Interviewer: The target is a Clp R domain-containing protein from Corynebacterium: MELTPRAKTILTTAEAIARESGADKVGAEHIQLALLADTSSVPYQVINAECDAQFLRKKLLEHIDSNGYKQSTNRARFLD

The starting antibody Fv, with heavy (H:) and light (L:) chains each numbered sequentially, is: VH: QITLKESGPTLVKPTQTLTLTCTVSGFSLTSYAVHWIRQPPGKALEWLGVIYKLRNKFYNAAFMSRLTITKDNSKNQVVLTMNNMDPVDTATYYCARNDVYISSLDYWGQGTLVTVSS VL: DIQMTQSPSSLSASVGDRVTITCKASQDVRAFLAWYQQKPGKAPKLLIYDATKRYTGVPDRFSGSGYGTDFTFTISSLQPEDIATYFCQQSFGKTDTFGQGTKLEIK

Computed backbone of the complex, before any changes:
């Protein structure tokens, strides 16, 4: 079963998010951020019909920045 | 026709609280987010904050301690409150609508100049 | 916060010239980048959203390109009515931020 072009783009976006946040693996949180970044997608539009999707995206990004990159790999270098 | 209009005092004394009202028409606050932006005379645009359709909010960290954004959906009003005004807060204040599908500010009010001086 | 650095801060060009303005983001903002035109004494107007897409009613001489951190705004053939200050804005991060603006004048 092939991925749609949009699904391939979402996975590529998730990889970029993971890399920029300093993660060594793509997690569900990176895929969720990628979905919320694609405002023309069906998943985004369904979520946005029920809530403030951009607020959710920005809160998740805030959470990952505070817990992920600074507390993962570089945490071992500068743990305090 | 989609419009936003800022209203409130044009002159405020230092330390006073500024309250500005953005009155919207042609769209529903239950469907769109509204942002506040200011522009000191001759300077760049400065983002203040946003209130989303379900009242979730973000504020610029520089103003977070003295800034509040609220809204009344039935009155088509979004209200900016900024405490402890200082002469450096002199600026034109704008409200603008965020189209949820383009993540950009597609309609702006005309702006209101607020001068902070003794 | 994500800083947006515009360049140049001002420029002068002749009618018919191709004009290019750039914005650099301090962090990857994907395509969450908009361009606005502001004429003296007026509110900004949206020209480009999602980095590359023209807003409704915007003439096709205006275009945007880029993704991630490096963005370009282009006027393909400058018209007299294009005298304005142009701003970029990122909306990816929690806080939205604007570039400092580029003032465009006609020679």

Designer: All the structures and binding outcomes here are computer predictions, not measurements.

Interviewer: L:Phe92 lies against target Leu61, and its backbone hydrogen-bonds to target Arg57. Would L:F92Y hurt how this binder sticks to the target?

Designer: No, it's actually predicted to help, and this design becomes the reference. Tyrosine keeps both contacts and also rests against target Arg57. The slightly longer, more polar side chain probably covers the arginine better.

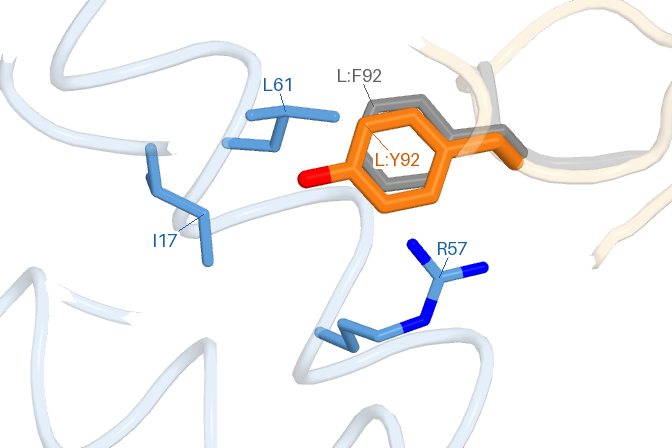
L:F92Y, with the old side chain in gray, the new one in orange, and target Ile17, Arg57 and Leu61 in blue. Throughout, dashed lines are the polar contacts of just the one model drawn; a bond that most other predictions lack is treated as absent in the text.

Interviewer: H:Leu54 touches target Cys51 and Asp52, with a backbone hydrogen bond to the latter. Does H:L54N outperform the reference?

Designer: No, they are expected to perform alike, so the reference stays. Asparagine keeps the backbone bond and gives up the packing, which suggests that leucine's hydrophobic contact adds little.

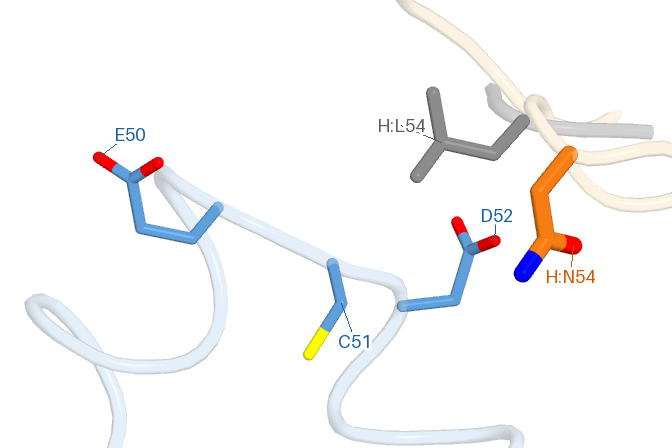
H:L54N beside target Glu50, Cys51 and Asp52.

Interviewer: H:Asn56 hydrogen-bonds to target Asp52 and leans on target Phe55. Were the binder to carry H:N56M, how would it fare?

Designer: Worse than the reference, by prediction. Methionine still reaches target Phe55 but cannot donate a hydrogen bond to target Asp52. That aspartate also loses its packing with H:Leu54 and its salt bridge with H:Lys53, which now packs against it instead. It seems to prefer a polar partner here.

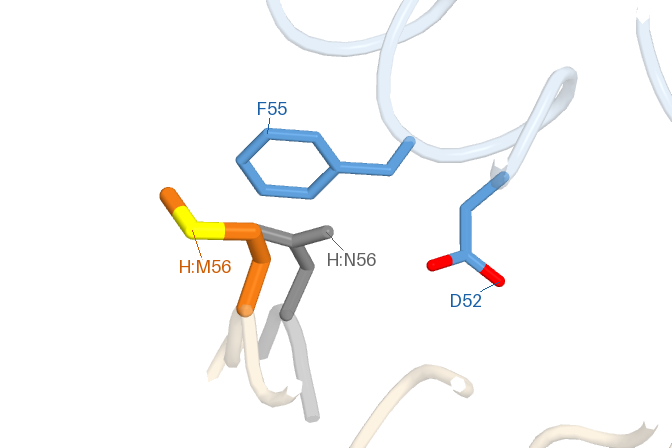
H:N56M with target Asp52 and Phe55.

Interviewer: L:Ser91 makes backbone hydrogen bonds to target Arg57 and Lys58. Does L:S91R reduce binding?

Designer: Yes, predicted binding falls sharply. No reliable pose emerges, so I can only infer that a long, positive side chain fits badly where the loop approaches two positive target residues.

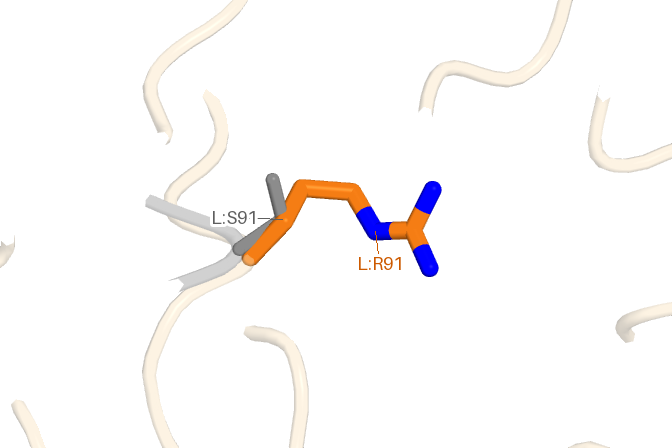
L:S91R, with no target residue near enough to be drawn.

Interviewer: H:Ser31 has no steady target contact, H:Asn56 engages target Asp52 and Phe55, and H:Val100 grazes target Tyr44 and Asn48. Would H:S31K + H:N56A + H:V100G outcompete the reference?

Designer: No, it is predicted to lose by a wide margin, and its placement is uncertain. Alanine cannot make asparagine's side-chain hydrogen bond, which may contribute, but this design cannot separate the three replacements.

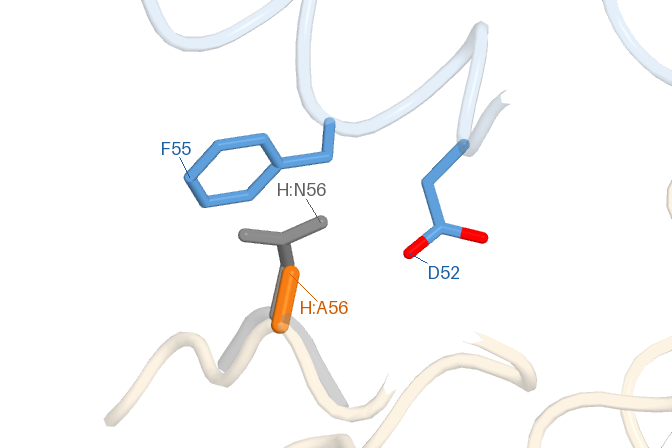
H:N56A, laid onto the reference's pose, with target Asp52 and Phe55.

Interviewer: H:Phe58 sits against target Phe55, Lys58 and Lys59. Would H:F58T hurt binding?

Designer: Yes, it's predicted to hurt badly, leaving no trustworthy pose. The target's aromatic ring and the carbon stretches of its lysines offer a greasy patch on a helix. Threonine is probably too short and polar to cover it.

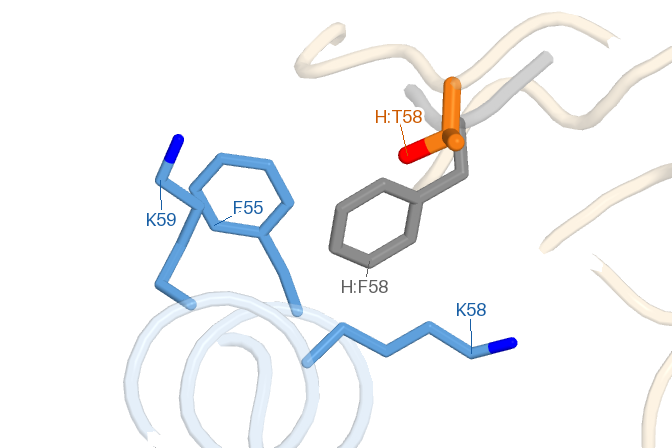
H:F58T with target Phe55, Lys58 and Lys59.

Interviewer: At that same patch, does H:F58S outperform the reference and its phenylalanine?

Designer: No, it is expected to underperform severely, again without a dependable pose. Serine offers even less nonpolar surface than threonine, consistent with a need for hydrophobic bulk.

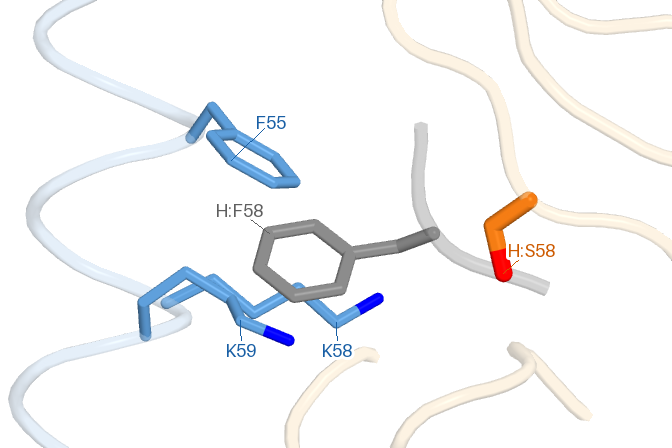
H:F58S with target Phe55, Lys58 and Lys59.

Interviewer: In the reference, H:Leu54 contacts target Cys51 and Asp52, H:Asn98 has no stable target contact, and L:Arg30 touches target Thr13. How would H:L54I + H:N98G + L:R30Y fare?

Designer: Likely far worse, the prediction says, with no clear binding position. The design changes side-chain branching, loop flexibility and charge at once, so no single replacement can take the blame.

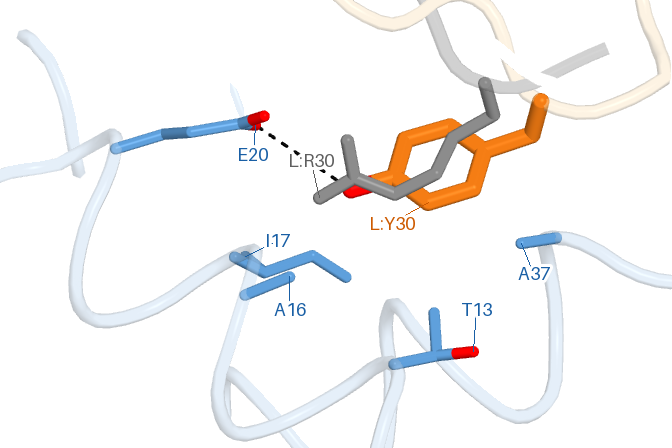
L:R30Y with target Thr13, Ala16, Ile17, Glu20 and Ala37.

Interviewer: L:Phe32 rests on target Ala37 and Arg57. Does L:F32N reduce binding?

Designer: Yes, computed binding drops greatly, and the new contacts cannot be trusted. A flat ring can cover an alanine's methyl group and lie along an arginine, which a small polar amide presumably cannot match.

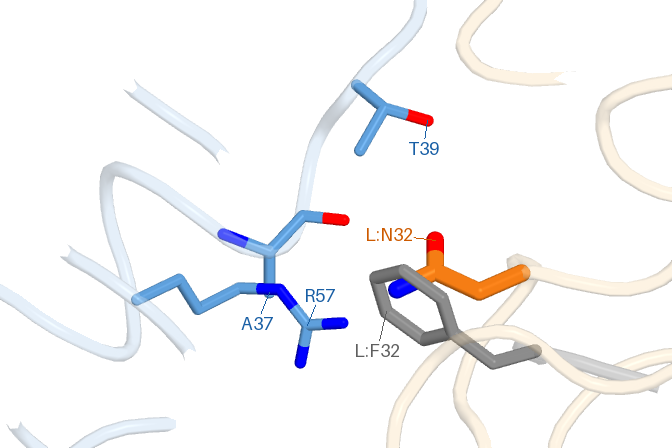
L:F32N with target Ala37, Thr39 and Arg57.

Interviewer: H:Lys53 hydrogen-bonds to the backbone of target Asn48 and Cys51, and holds target Asp52 through a backbone bond and a salt bridge. Would H:K53I outcompete the reference?

Designer: No, it is expected to lose heavily, and it finds no convincing pose. Lysine's amine suits the exposed backbone carbonyls at the end of a helix. Isoleucine has neither the reach nor a side-chain donor, which likely explains the loss.

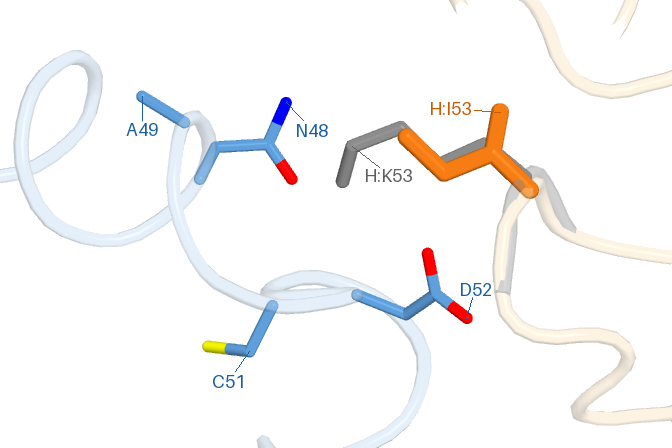
H:K53I, laid onto the reference's pose, with target Asn48, Ala49, Cys51 and Asp52.

Interviewer: H:Ser103 brushes target Thr39 and Gln54. L:Ser91 bonds to target Arg57 and Lys58, while L:Tyr92 contacts target Arg57 and Leu61. Would H:S103G + L:S91R + L:Y92F hurt binding?

Designer: Yes, it's predicted to hurt, and the pose is unresolved. The arginine is unfavorable alone, and phenylalanine undoes the earlier gain, so both are suspects. The drop is smaller than for L:S91R alone, and there are no reliable contacts to explain why.

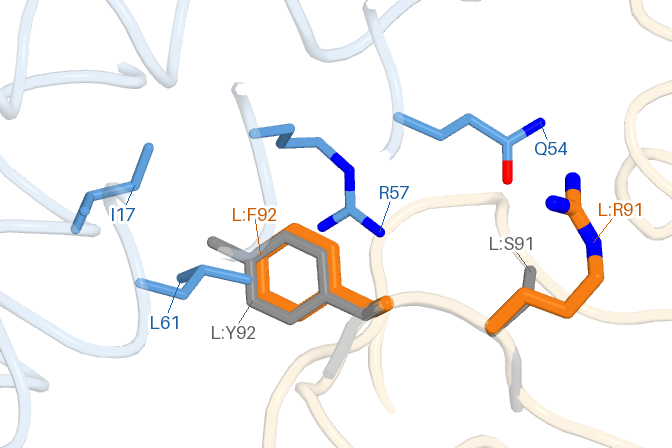
L:S91R + L:Y92F with target Ile17, Gln54, Arg57 and Leu61.

Interviewer: Back to H:Leu54, against target Cys51 and Asp52. Does H:L54I alone outperform the reference?

Designer: No, it is predicted to underperform, with no secure placement. Since asparagine is tolerated, shape may matter more than hydrophobicity. Unlike leucine and asparagine, isoleucine branches right beside the backbone, which could strain this loop.

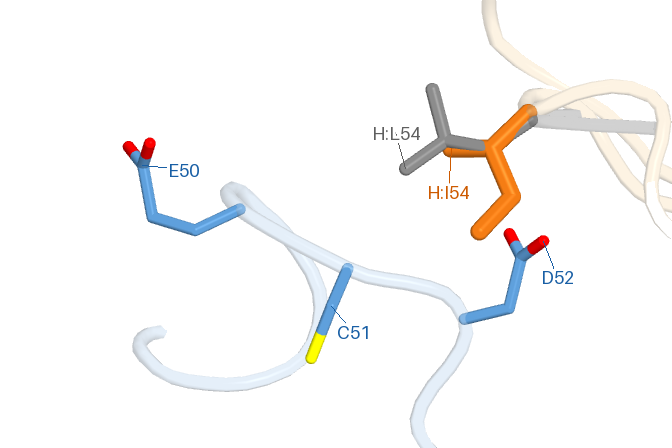
H:L54I, laid onto the reference's pose, with target Glu50, Cys51 and Asp52.

Interviewer: H:Val100 only skims target Tyr44 and Asn48. Were the binder to carry H:V100G alone, how would it fare?

Designer: Better, by prediction, making this the new reference. Glycine forms a backbone hydrogen bond to target Tyr44, and H:Tyr101 settles against target Asn48. Removing the side chain probably lets the loop fit closer. Meanwhile, H:Lys53 trades its salt bridge for packing, and target Asp52 loses its bond to H:Asn56 and its packing with H:Leu54, so those contacts appear negotiable.

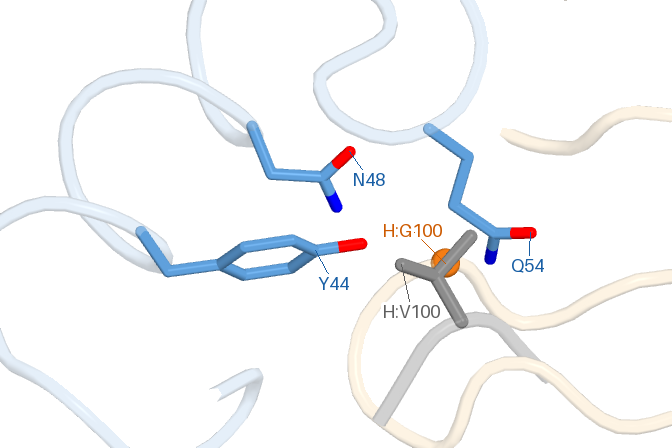
H:V100G with target Tyr44, Asn48 and Gln54.

Interviewer: H:Phe58 still covers target Phe55, Lys58 and Lys59. Does H:F58I reduce binding?

Designer: No, predicted binding holds, and the reference is unchanged. Isoleucine keeps target Phe55 and Lys58 but misses target Lys59, and L:Ser91 loses its bond to target Lys58. Set beside threonine and serine, this suggests the patch needs a sizeable hydrophobic group, though not necessarily a ring.

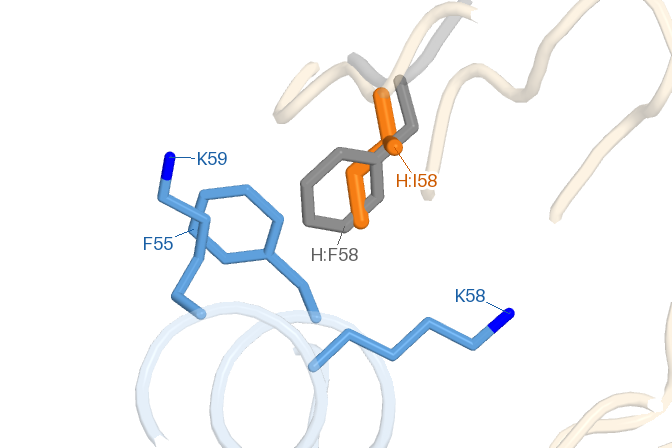
H:F58I with target Phe55, Lys58 and Lys59.

Interviewer: H:Gly100 has its backbone bond to target Tyr44. Would H:G100Y outcompete the reference?

Designer: No, it is expected to lose. Tyrosine keeps that bond, adds hydrogen bonds to target Asp52 and Gln54, and packs against both and target Asn48. Neighboring contacts shift, with H:Tyr101 coming off target Asn48. The contacts alone don't explain the loss; perhaps accommodating the ring costs more than it returns.

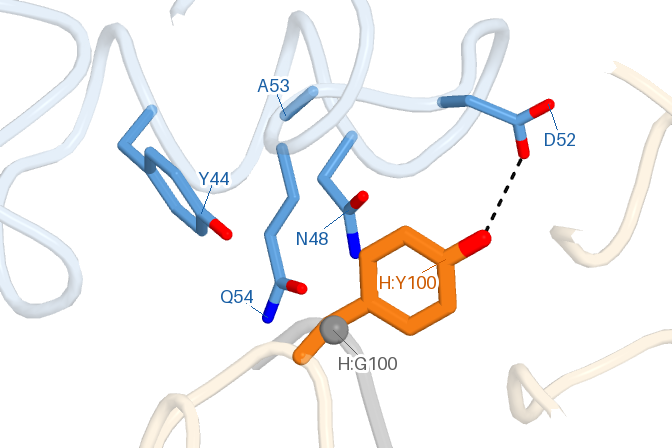
H:G100Y with target Tyr44, Asn48, Asp52 and Gln54.

Interviewer: H:Leu54 now touches target Cys51 and bonds through its backbone to target Asp52. H:Phe58 covers target Phe55, Lys58 and Lys59, and H:Ser104 has no lasting target contact. Would H:L54N + H:F58L + H:S104A hurt binding?

Designer: No, it's predicted to help, and all three enter the reference. H:Asn54 keeps the backbone bond, rests on target Asp52 and hydrogen-bonds to the backbone of target Glu50. H:Leu58 covers target Phe55 and Lys58, while H:Ala104 makes no steady contact. Target Asp52 regains its salt bridge with H:Lys53 and its bond with H:Asn56. That fuller polar network may account for the gain, but no single replacement earns the credit, and H:L54N alone looks neutral in an earlier background.

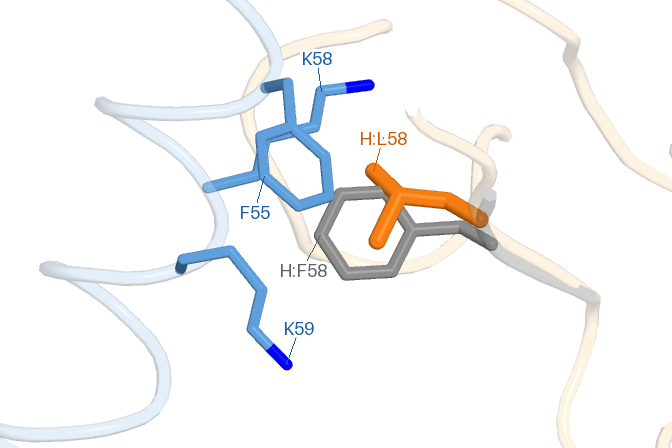
H:F58L with target Phe55, Lys58 and Lys59.

Interviewer: L:Tyr92 lies on target Arg57 and Leu61, with a backbone bond to the arginine. Does L:Y92A outperform the reference?

Designer: No, its computed binding is far weaker. That backbone bond survives, but the packing vanishes. L:Phe32 also loses contact with target Gln54, and L:Ser91 its bond to target Lys58. The ring probably both covers the helix and steadies its neighbors.

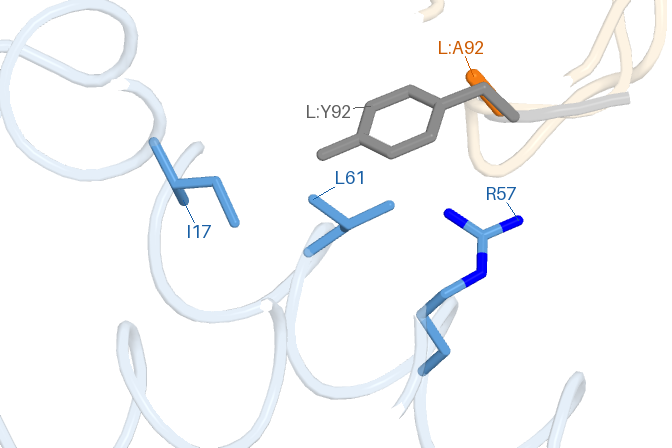
L:Y92A with target Ile17, Arg57 and Leu61.

Interviewer: Which design ranks best overall?

Designer: The one carrying H:L54N + H:F58L + H:V100G + H:S104A + L:F92Y. It is predicted to bind far better than the start, with a confidently modelled interface: VH: QITLKESGPTLVKPTQTLTLTCTVSGFSLTSYAVHWIRQPPGKALEWLGVIYKNRNKLYNAAFMSRLTITKDNSKNQVVLTMNNMDPVDTATYYCARNDGYISALDYWGQGTLVTVSS VL: DIQMTQSPSSLSASVGDRVTITCKASQDVRAFLAWYQQKPGKAPKLLIYDATKRYTGVPDRFSGSGYGTDFTFTISSLQPEDIATYFCQQSYGKTDTFGQGTKLEIK

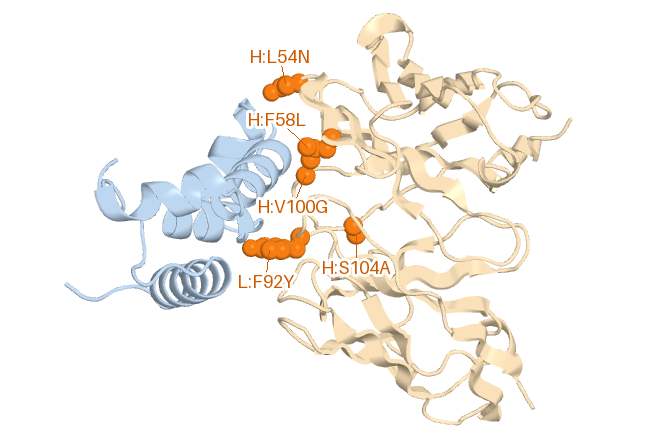
The whole final complex, with the target in pale blue, the binder in pale orange and side chains that differ from the start as orange spheres.

Interviewer: What does this target want from a binder?

Designer: The predictions favor polar partners around target Asp52: lysine at H:53, asparagine at H:56, and asparagine or leucine at H:54. The patch at target Phe55 and Lys58 calls for hydrophobic bulk at H:58, whether phenylalanine, isoleucine or leucine. Glycine is preferred at H:100, where the backbone meets target Tyr44 and neighboring H:Tyr101 packs along the same helix.

On the light chain, they favor rings around target Arg57, with phenylalanine at L:32 and tyrosine at L:92, plus a small serine at L:91. L:Arg30 and L:Asp96 form salt bridges with target Glu20 and Lys58 respectively, though no design isolates their value.

They argue against small polar residues at H:58, removing either light-chain ring, arginine at L:91, isoleucine at H:53 or H:54, methionine at H:56, and bulk at H:100, even when it adds contacts.